Antibody design against a Vagococcus helix-turn-helix protein

A methionine in a short loop between helices is the most distinctive residue of the site considered here, a hydrophobic side chain among many charged ones. It belongs to the target, a helix-turn-helix domain-containing protein from Vagococcus. All structures and binding changes described here are computational predictions, and none has been measured.

Target sequence: MFELENDFSWKIRQKRAKQMLTKEEASSCIGISRRTYSLVETGQLNKVTRTVYEKLVNWLLDDKEAI

Starting antibody Fv: VH: EVQLVESGGGLVKPGGSLKLSCAASGFTFSSYFMSWVRQTPEKRLEWVAMINPDGNYKYYPDSVKGRFTISRDNAKNTLYLQMSSLRSEDTAMYYCARFTRGIGFAYWGQGTLVTVSS VL: DIQMTQSPASQSASLGESVTITCLASQTIDYGLAWYQQKPGKSPQLLIYAADNLADGVPSRFSGSGSGTKFSFKISSLQAEDFVSYYCQQAEDSPRTFGGGTKLEIK

A model of the two together, with the target as the first chain:
């Protein structure tokens, strides 16, 4: 299990808000469940599997913007 | 110039099927989420479906899930909505819309009318 | 589902006046709200996204505000072309849902 940094929920929330995505759309883009996404975004889940951690980090580091 | 042109609407009996098309031009179609939004005769707007750029994630409200399928052909720059088990409450103007991350639905087609009636 | 309660359903006003339209969300949507304009016989057009950001090309007389559950949309100095319909839409959670609309009519 990987422990998320203290500001991880805030970074996730900001990325989704910037993209105007719903939680369902964002979680699908990331490849995790909507429930898992919501718990991470609200700070209620701070320990995740390596696979979930890598998916979240990869999404955060994706610098594709609206065109 | 961004253009979205819907087609395939018409009159259909309850329980019937229709497939709508939306021809896209003036932008890199394969880079954008695309959506269908409908407007009822009472002028209510209802989101109907959304599809990601690659076409492998599809999103629906419960009211159409299992009956409608959104799809895209990125080689033909075309968005589709396959509708089946149509009901009278599906009567609406169906719009094709482009979603732009960080903005929303800034570009819409002119719509195609679907009428479900006996 | 997040329900959007838009009020008023219709509003009369004169040229040059200001009007405010309200949307209430059944649960928090933070700032995930858009405002659309629809002219008769035309498709909707995005005016405001993320509660208070004007879309490109939208005149500054249009503005939005609010967060959480209560949102306002204001038109200052009404022009003749503004007497059409307006809708809010939340983008916080699926399904994306619209308000019931407001038809703005000239006195």
């Amino acid at each position: 299990m990987f422990e998320l940094e203290n500001d991880f929920s805030w970074k996730i929330r900001q990325k989704r808000a910037k993209q105007m995505l719903t939680k369902e759309e964002a979680s699908s883009c990331i490849g995790i469940s909507r429930r898992t996404y919501s718990l991470v975004e609200t700070g209620q889940l701070n320990k995740v599997t390596r696979t979930v951690y890598e998916k979240l980090v990869n999404w955060l580091l994706d610098d594709k913007e609206a065109i | 110039e961004v253009q979205l042109v819907e087609s395939g609407g018409g009159l259909v009996k309850p329980g019937g099927s229709l497939k709508l098309s939306c021809a896209a031009s003036g932008f890199t179609f394969s880079s954008y989420f695309m959506s269908w939004v409908r407007q009822t005769p009472e002028k209510r707007l209802e989101w109907v479906a959304m599809i990601n750029p690659d076409g492998n994630y599809k999103y629906y409200p419960d009211s159409v899930k299992g009956r409608f399928t959104i799809s895209r052909d990125n080689a033909k720059n075309t968005l589709y909505l396959q509708m089946s088990s149509l009901r009278s409450e599906d009567t609406a103007m169906y719009y094709c819309a482009r979603f732009t991350r960080g903005i929303g639905f800034a570009y819409w087609g002119q719509g195609t009318l679907v009428t479900v009636s006996s | 589902d997040i329900q959007m309660t838009q009020s008023p359903a219709s509003q009369s006003a004169s040229l040059g006046e200001s009007v405010t339209i309200t949307c209430l969300a059944s649960q928090t949507i933070d700032y995930g709200l858009a405002w659309y304009q629809q002219k008769p016989g035309k498709s909707p057009q995005l005016l405001i996204y993320a509660a208070d950001n004007l879309a490109d090309g939208v005149p500054s007389r249009f503005s939005g505000s609010g967060s959480g559950t209560k949102f306002s949309f204001k038109i200052s100095s009404l022009q003749a072309e503004d007497f059409v319909s307006y809708y809010c839409q939340q983008a916080e959670d699926s399904p994306r849902t619209f308000g019931g609309g407001t038809k703005l009519e000239i006195k």

Numbering runs sequentially along each chain. Binder residues are marked heavy or light, and all others are the target's. Each step applies one or more replacements to the template, the best design up to that point. The first template is the starting Fv, which cannot be placed reliably on the target.

With heavy S31F in place, the target is predicted to be engaged about as well as by the template. A small hydroxyl side chain in CDR-H1 gives way to an aromatic ring, but neither version settles into a dependable pose, so there are no contacts to compare. The template keeps its serine.

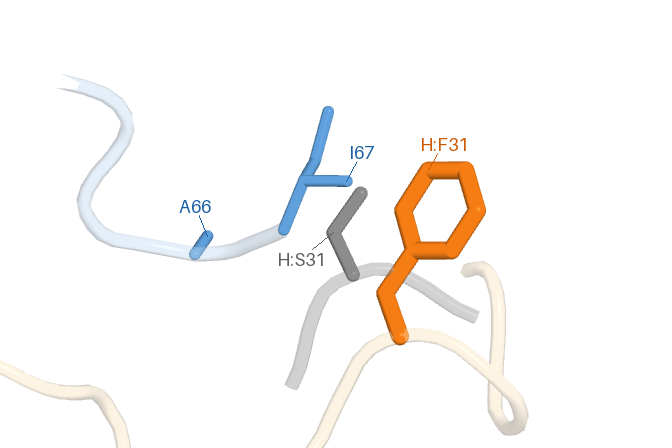
Heavy S31F is shown with target Ala66 and Ile67, the old side chain in gray, the new one in orange and the target residues in blue. Each close-up shows one of several predicted models, with close polar atoms joined by dashes; the text follows the consensus of the predictions, so the two can differ.

Carrying light Y31V, the binder is expected to bind much like the template. This step trades a large aromatic in CDR-L1 for a short, branched side chain. The placement remains uncertain, and the valine is not adopted.

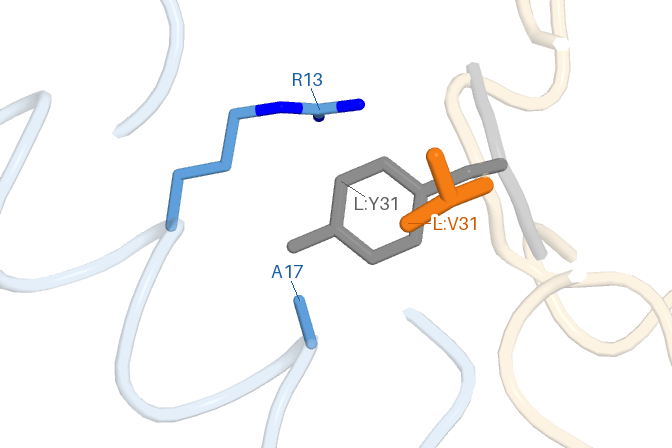
Light Y31V is shown with target Arg13 and Ala17.

Predicted affinity after heavy T100H+G102P is reduced. Both replacements lie in CDR-H3, where histidine adds bulk and proline restricts a backbone that glycine leaves flexible. Either could disturb the loop, but without a reliable pose the cause stays open. The pair is dropped.

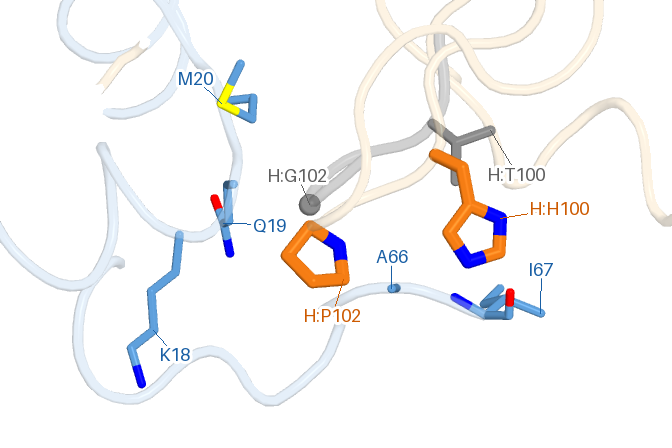
Heavy T100H+G102P is shown with target Lys18, Gln19, Met20, Ala66 and Ile67.

As for heavy Y32F+Y57H, the binder ends up with about the same modelled binding as before. The first replacement removes a hydroxyl in CDR-H1, and the second puts a smaller, polar ring in CDR-H2. No trustworthy interface emerges, and the starting Fv remains the template.

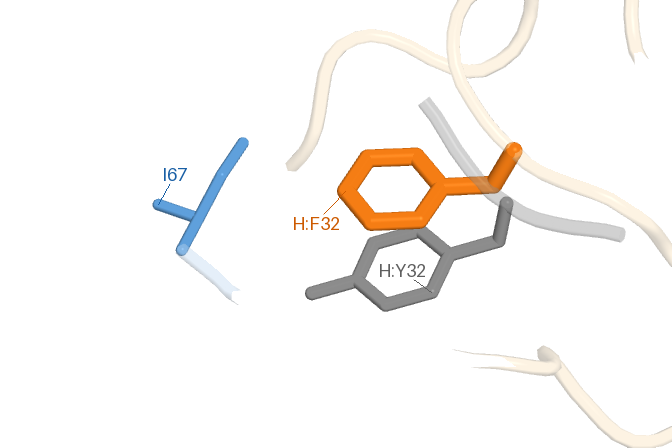
Heavy Y32F is shown with target Ile67.

With light G32V+E92D in place, the target is predicted to be engaged better than by the template, and the complex now has a credible pose. In CDR-L1, light Val32 rests against target Ala17 and Met20, offering a hydrophobic surface that glycine lacks. In CDR-L3, light Asp92 forms salt bridges with target Arg13 and Arg16, and its backbone hydrogen-bonds to Arg16. Aspartate keeps glutamate's charge on a shorter arm, which may suit these arginines. Neither replacement is tested alone, so they share the credit, and both enter the template.

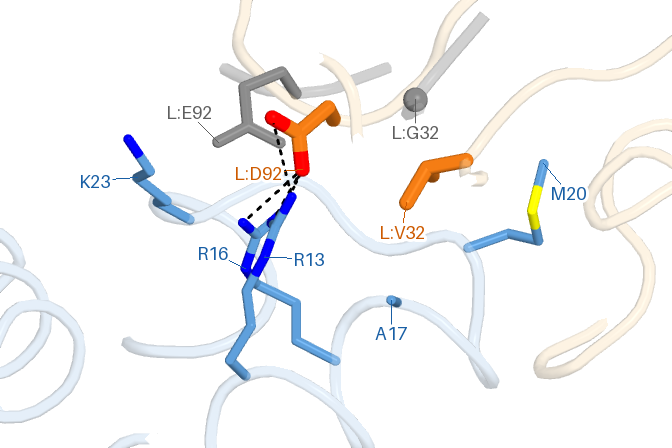
Light G32V+E92D is shown with target Arg13, Arg16, Ala17, Met20 and Lys23.

Carrying heavy Y57K+R101K and light Y31F+V32L, the binder is predicted to be about as strong as the template. Heavy Lys57 lies against target Ser28, as the tyrosine does. In CDR-H3, heavy Lys101 turns the arginine's glancing contacts into packing against target Gln19, Ala66 and Ile67, with a main-chain hydrogen bond to Ile67. Light Phe31 keeps target Ala17 but loses the tyrosine's hydrogen bond and packing with Gln14, while light Leu32 covers the same residues as valine. Gains and losses may cancel, and the template stands.

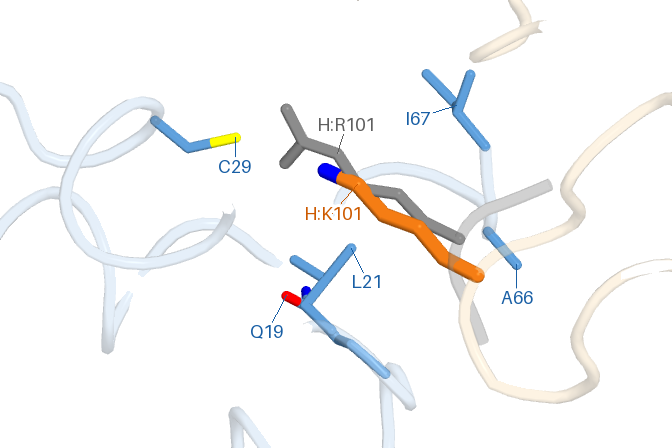
Heavy R101K is shown with target Gln19, Leu21, Cys29, Ala66 and Ile67.

Computed affinity after heavy M50H+I103F and light D92Y+R96Y is greatly reduced, and the pose is no longer reliable. In the template, heavy Met50 in CDR-H2 and heavy Ile103 in CDR-H3 only graze the target. The CDR-L3 pair does much more: light Asp92 pairs with target Arg13 and Arg16, while light Arg96 bridges to target Glu25, lies against Thr22 and hydrogen-bonds to the Met20 backbone. Tyrosine supplies neither charge, so lost salt bridges are the likeliest cause, although the heavy replacements may contribute. None is kept.

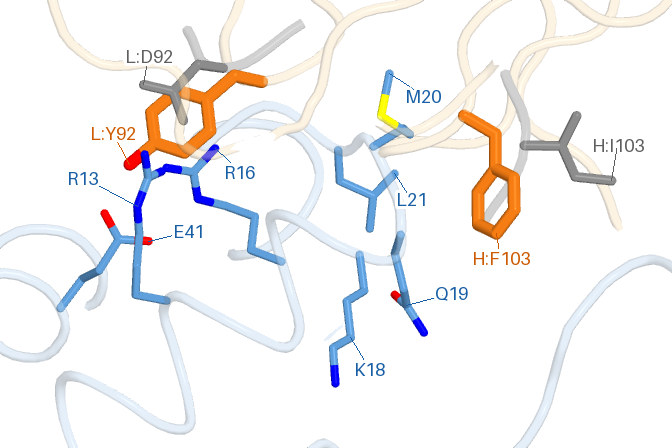
Light D92Y and heavy I103F, laid onto the earlier design's pose, are shown with target residues including Arg13, Arg16 and Met20.

As for heavy F99L+I103R, the binder is expected to end up binding about as well as before. In CDR-H3, heavy Phe99 presses against target Met20 and Leu21, which the smaller leucine only brushes. Heavy Arg103 stays as marginal as the isoleucine. Elsewhere, heavy Arg101 gains contact with target Glu65, while hydrogen bonds to target Gln19 and Gln14 disappear. The interface seems to absorb these shifts, and the template is unchanged.

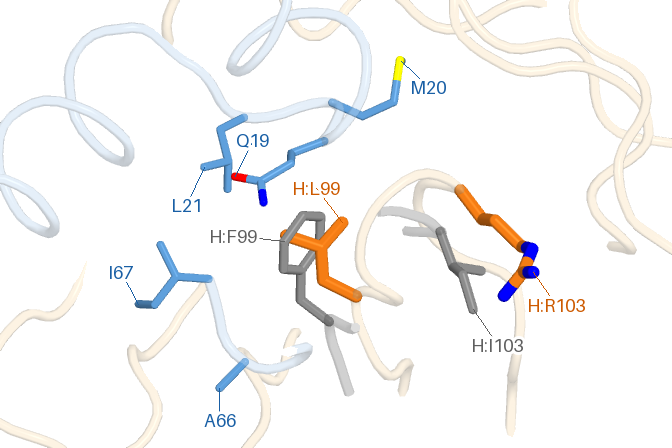
Heavy F99L+I103R is shown with target Gln19, Met20, Leu21, Ala66 and Ile67.

With light S94D in place, the modelled target is engaged far better than by the template. The serine in CDR-L3 hardly reaches target Thr22 and Glu24. Aspartate sits against both, hydrogen-bonds to Thr22 and the Glu24 backbone, and forms a salt bridge with target Arg34, which together appear to outweigh the nearby negative charge of Glu24. The heavy chain's contacts shift too: heavy Phe33 and heavy Asn52 pick up target Ser28, and heavy Tyr57 hydrogen-bonds to Glu24, while heavy Tyr59 releases target Glu25 and Ser28. The gain belongs to this replacement, though it may come partly through that wider adjustment. Light Asp94 joins the template.

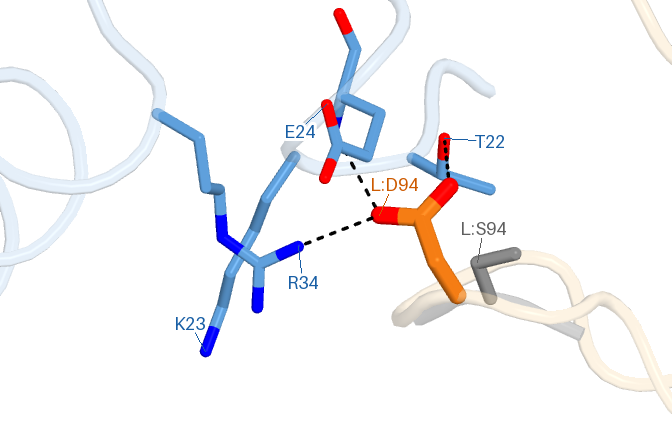
Light S94D is shown with target Thr22, Lys23, Glu24 and Arg34.

Carrying heavy F33W+I103S and light D30N+Y31G, the binder is predicted to be stronger than the template. In CDR-H1, heavy Trp33 retains the phenylalanine's packing with target Glu25 and Cys29, though not Ser28, and heavy Ser103 remains peripheral. In CDR-L1, light Asn30 exchanges a salt bridge with target Arg13 for a hydrogen bond to its backbone. Light Gly31 gives up the tyrosine's bond to the target Lys18 backbone and most of its contact with Ala17. Several hydrogen bonds are lost elsewhere, but heavy Arg101 gains bonds to the main chain of target Glu65 and Ile67, and light Tyr49 in the framework meets Met20. The benefit may therefore be indirect, and it cannot be assigned to one replacement. All four are carried forward.

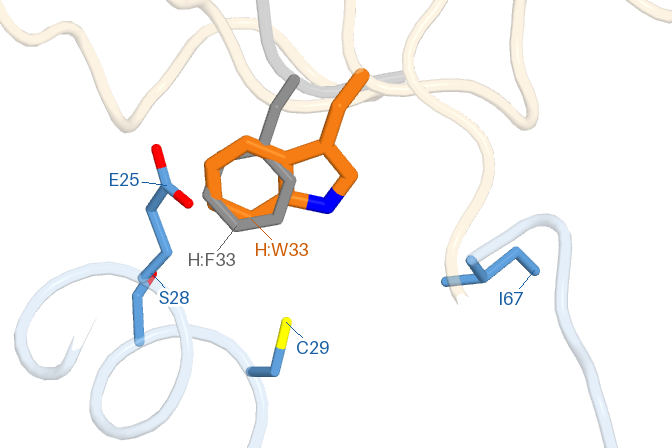
Heavy F33W is shown with target Glu25, Ser28, Cys29 and Ile67.

Predicted affinity after light D94S is essentially unchanged. Restoring serine removes the hydrogen bond and packing with target Thr22, but also removes a negative charge close to target Glu25. In this template light Asp94 no longer bridges to target Arg34, which pairs with light Asp93. That may explain why a replacement so valuable earlier can now be undone at little cost. The template keeps the aspartate.

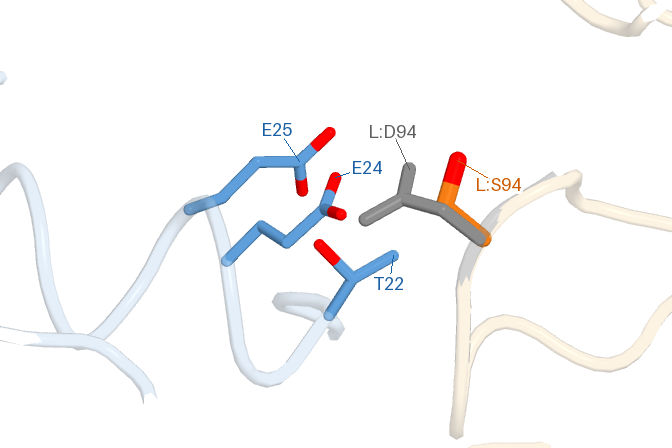
Light D94S is shown with target Thr22, Glu24 and Glu25.

As for light A50D+D93W, the binder ends up with far worse computed binding and no dependable placement. Light Ala50 in CDR-L2 fits against target Lys18. An aspartate might seem a natural partner for lysine, but a carboxylate can be costly to bury in a close fit. Tryptophan at light 93 removes the CDR-L3 salt bridge to target Arg34 and adds considerable bulk. Either could be responsible, and both are discarded.

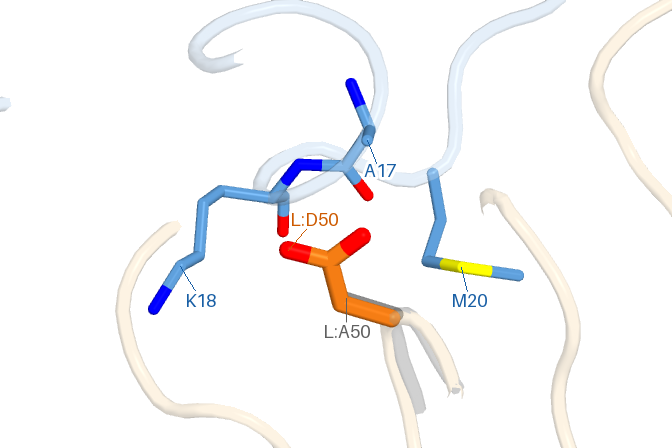
Light A50D, laid onto the earlier design's pose, is shown with target Ala17, Lys18 and Met20.

With heavy N56S+K58I in place, the target is expected to be engaged better than by the template. Neither CDR-H2 position makes lasting contact with the target, before or after. Heavy Arg101 gains packing against target Cys29, but the contacts do not explain how these replacements help. The pair enters the template.

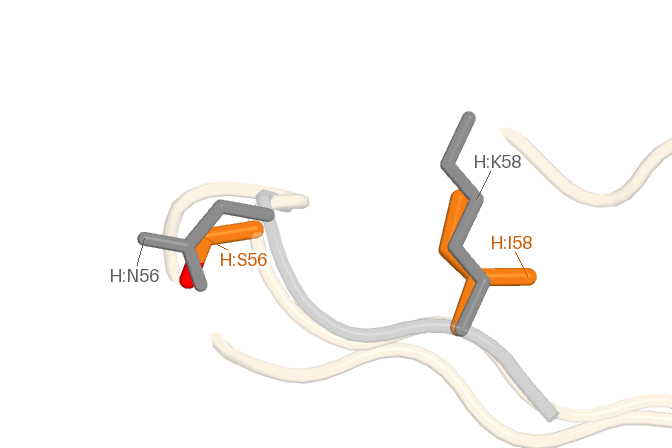
Heavy N56S+K58I is shown, with no target residue close enough to be drawn.

Carrying heavy G104F, the binder is predicted to be far weaker than the template. The CDR-H3 glycine just skims target Met20, and phenylalanine skims Glu65 instead. The losses lie elsewhere: heavy Ser31 loses its main-chain hydrogen bond with target Ile67, heavy Trp33 leaves target Cys29, and heavy Tyr57 leaves target Glu25. A large side chain here seems to change how the heavy chain sits, and a new bond from the light Asp92 backbone to target Lys23 does not compensate. Glycine stays.

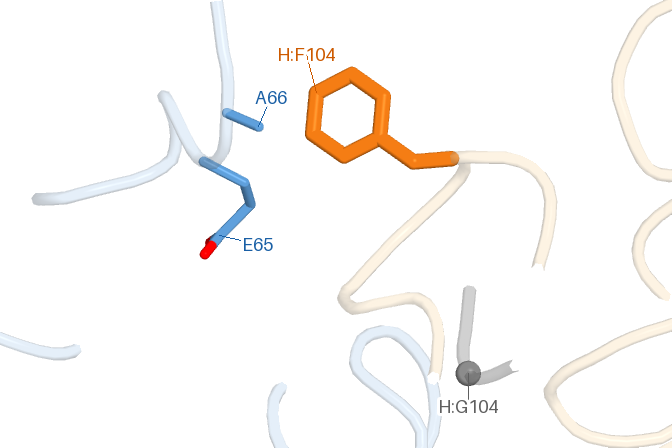
Heavy G104F is shown with target Glu65 and Ala66, with the old binder laid onto the new pose.

Modelled affinity after heavy G104K and light G31D is reduced. Light Asp31, like the glycine, only brushes target Ala17. Heavy Lys104 grazes target Glu65, as phenylalanine does. Despite some new packing elsewhere, heavy Ser31 and heavy Tyr57 lose the same contacts as in the previous step, and heavy Phe99 comes off target Met20. Similar losses with such different side chains suggest that heavy 104 needs glycine's small size or backbone freedom, though the light replacement may also play a part. Neither is adopted.

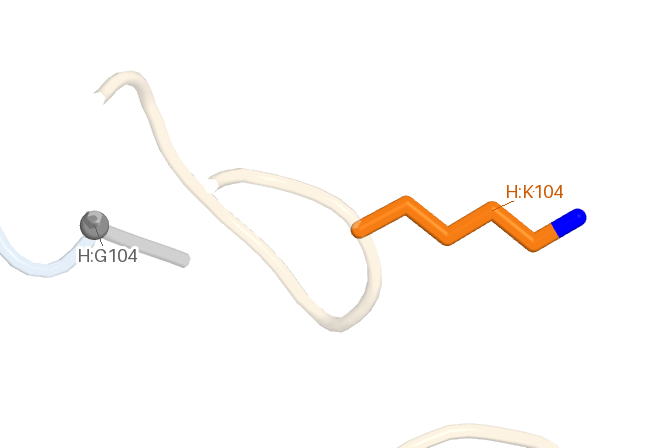
Heavy G104K is shown with the old binder laid onto the new pose and no target residue near enough to be drawn.

The best design overall carries heavy F33W+N56S+K58I+I103S and light D30N+Y31G+G32V+E92D+S94D. It is predicted to bind far better than the starting Fv, with a confidently modelled interface.

Final sequence: VH: EVQLVESGGGLVKPGGSLKLSCAASGFTFSSYWMSWVRQTPEKRLEWVAMINPDGSYIYYPDSVKGRFTISRDNAKNTLYLQMSSLRSEDTAMYYCARFTRGSGFAYWGQGTLVTVSS VL: DIQMTQSPASQSASLGESVTITCLASQTINGVLAWYQQKPGKSPQLLIYAADNLADGVPSRFSGSGSGTKFSFKISSLQAEDFVSYYCQQADDDPRTFGGGTKLEIK

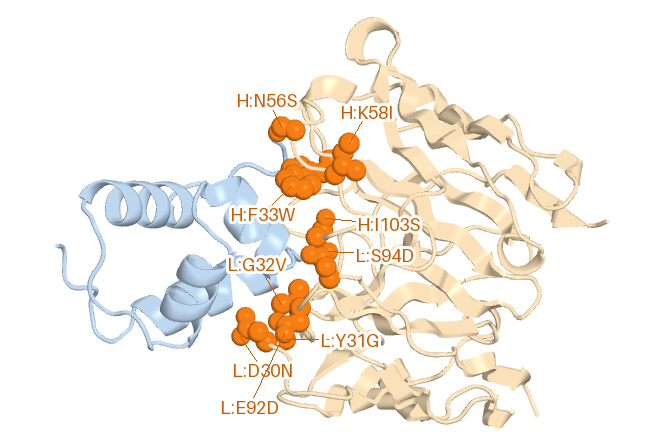
The whole final complex is shown with the target in pale blue, the binder in pale orange and the side chains that differ from the start as orange spheres.

The predictions favor a binder that surrounds target Met20 with hydrophobic surface, supplied here by aromatics at heavy 99 and light 49 and small aliphatic residues at light 32 and 91. Beside that patch they favor complementary charges in CDR-L3: aspartate at light 92 for target Arg16 and Lys23, aspartate at light 93 for target Arg34, and arginine at light 96 for target Glu25. Aspartate at light 94 hydrogen-bonds to target Thr22, but its value depends on the rest of the design. On the heavy side, aromatics at 33 and 57 cover the target helix from Glu24 to Cys29, while heavy Ser31 and a long, basic residue at heavy 101 hold the target's C-terminal tail. Light 31 and heavy 103 can stay small. The predictions argue against giving heavy 104 a large side chain and, on the less direct evidence of combined replacements, against exchanging the CDR-L3 charges for aromatics or placing an acid at light 50.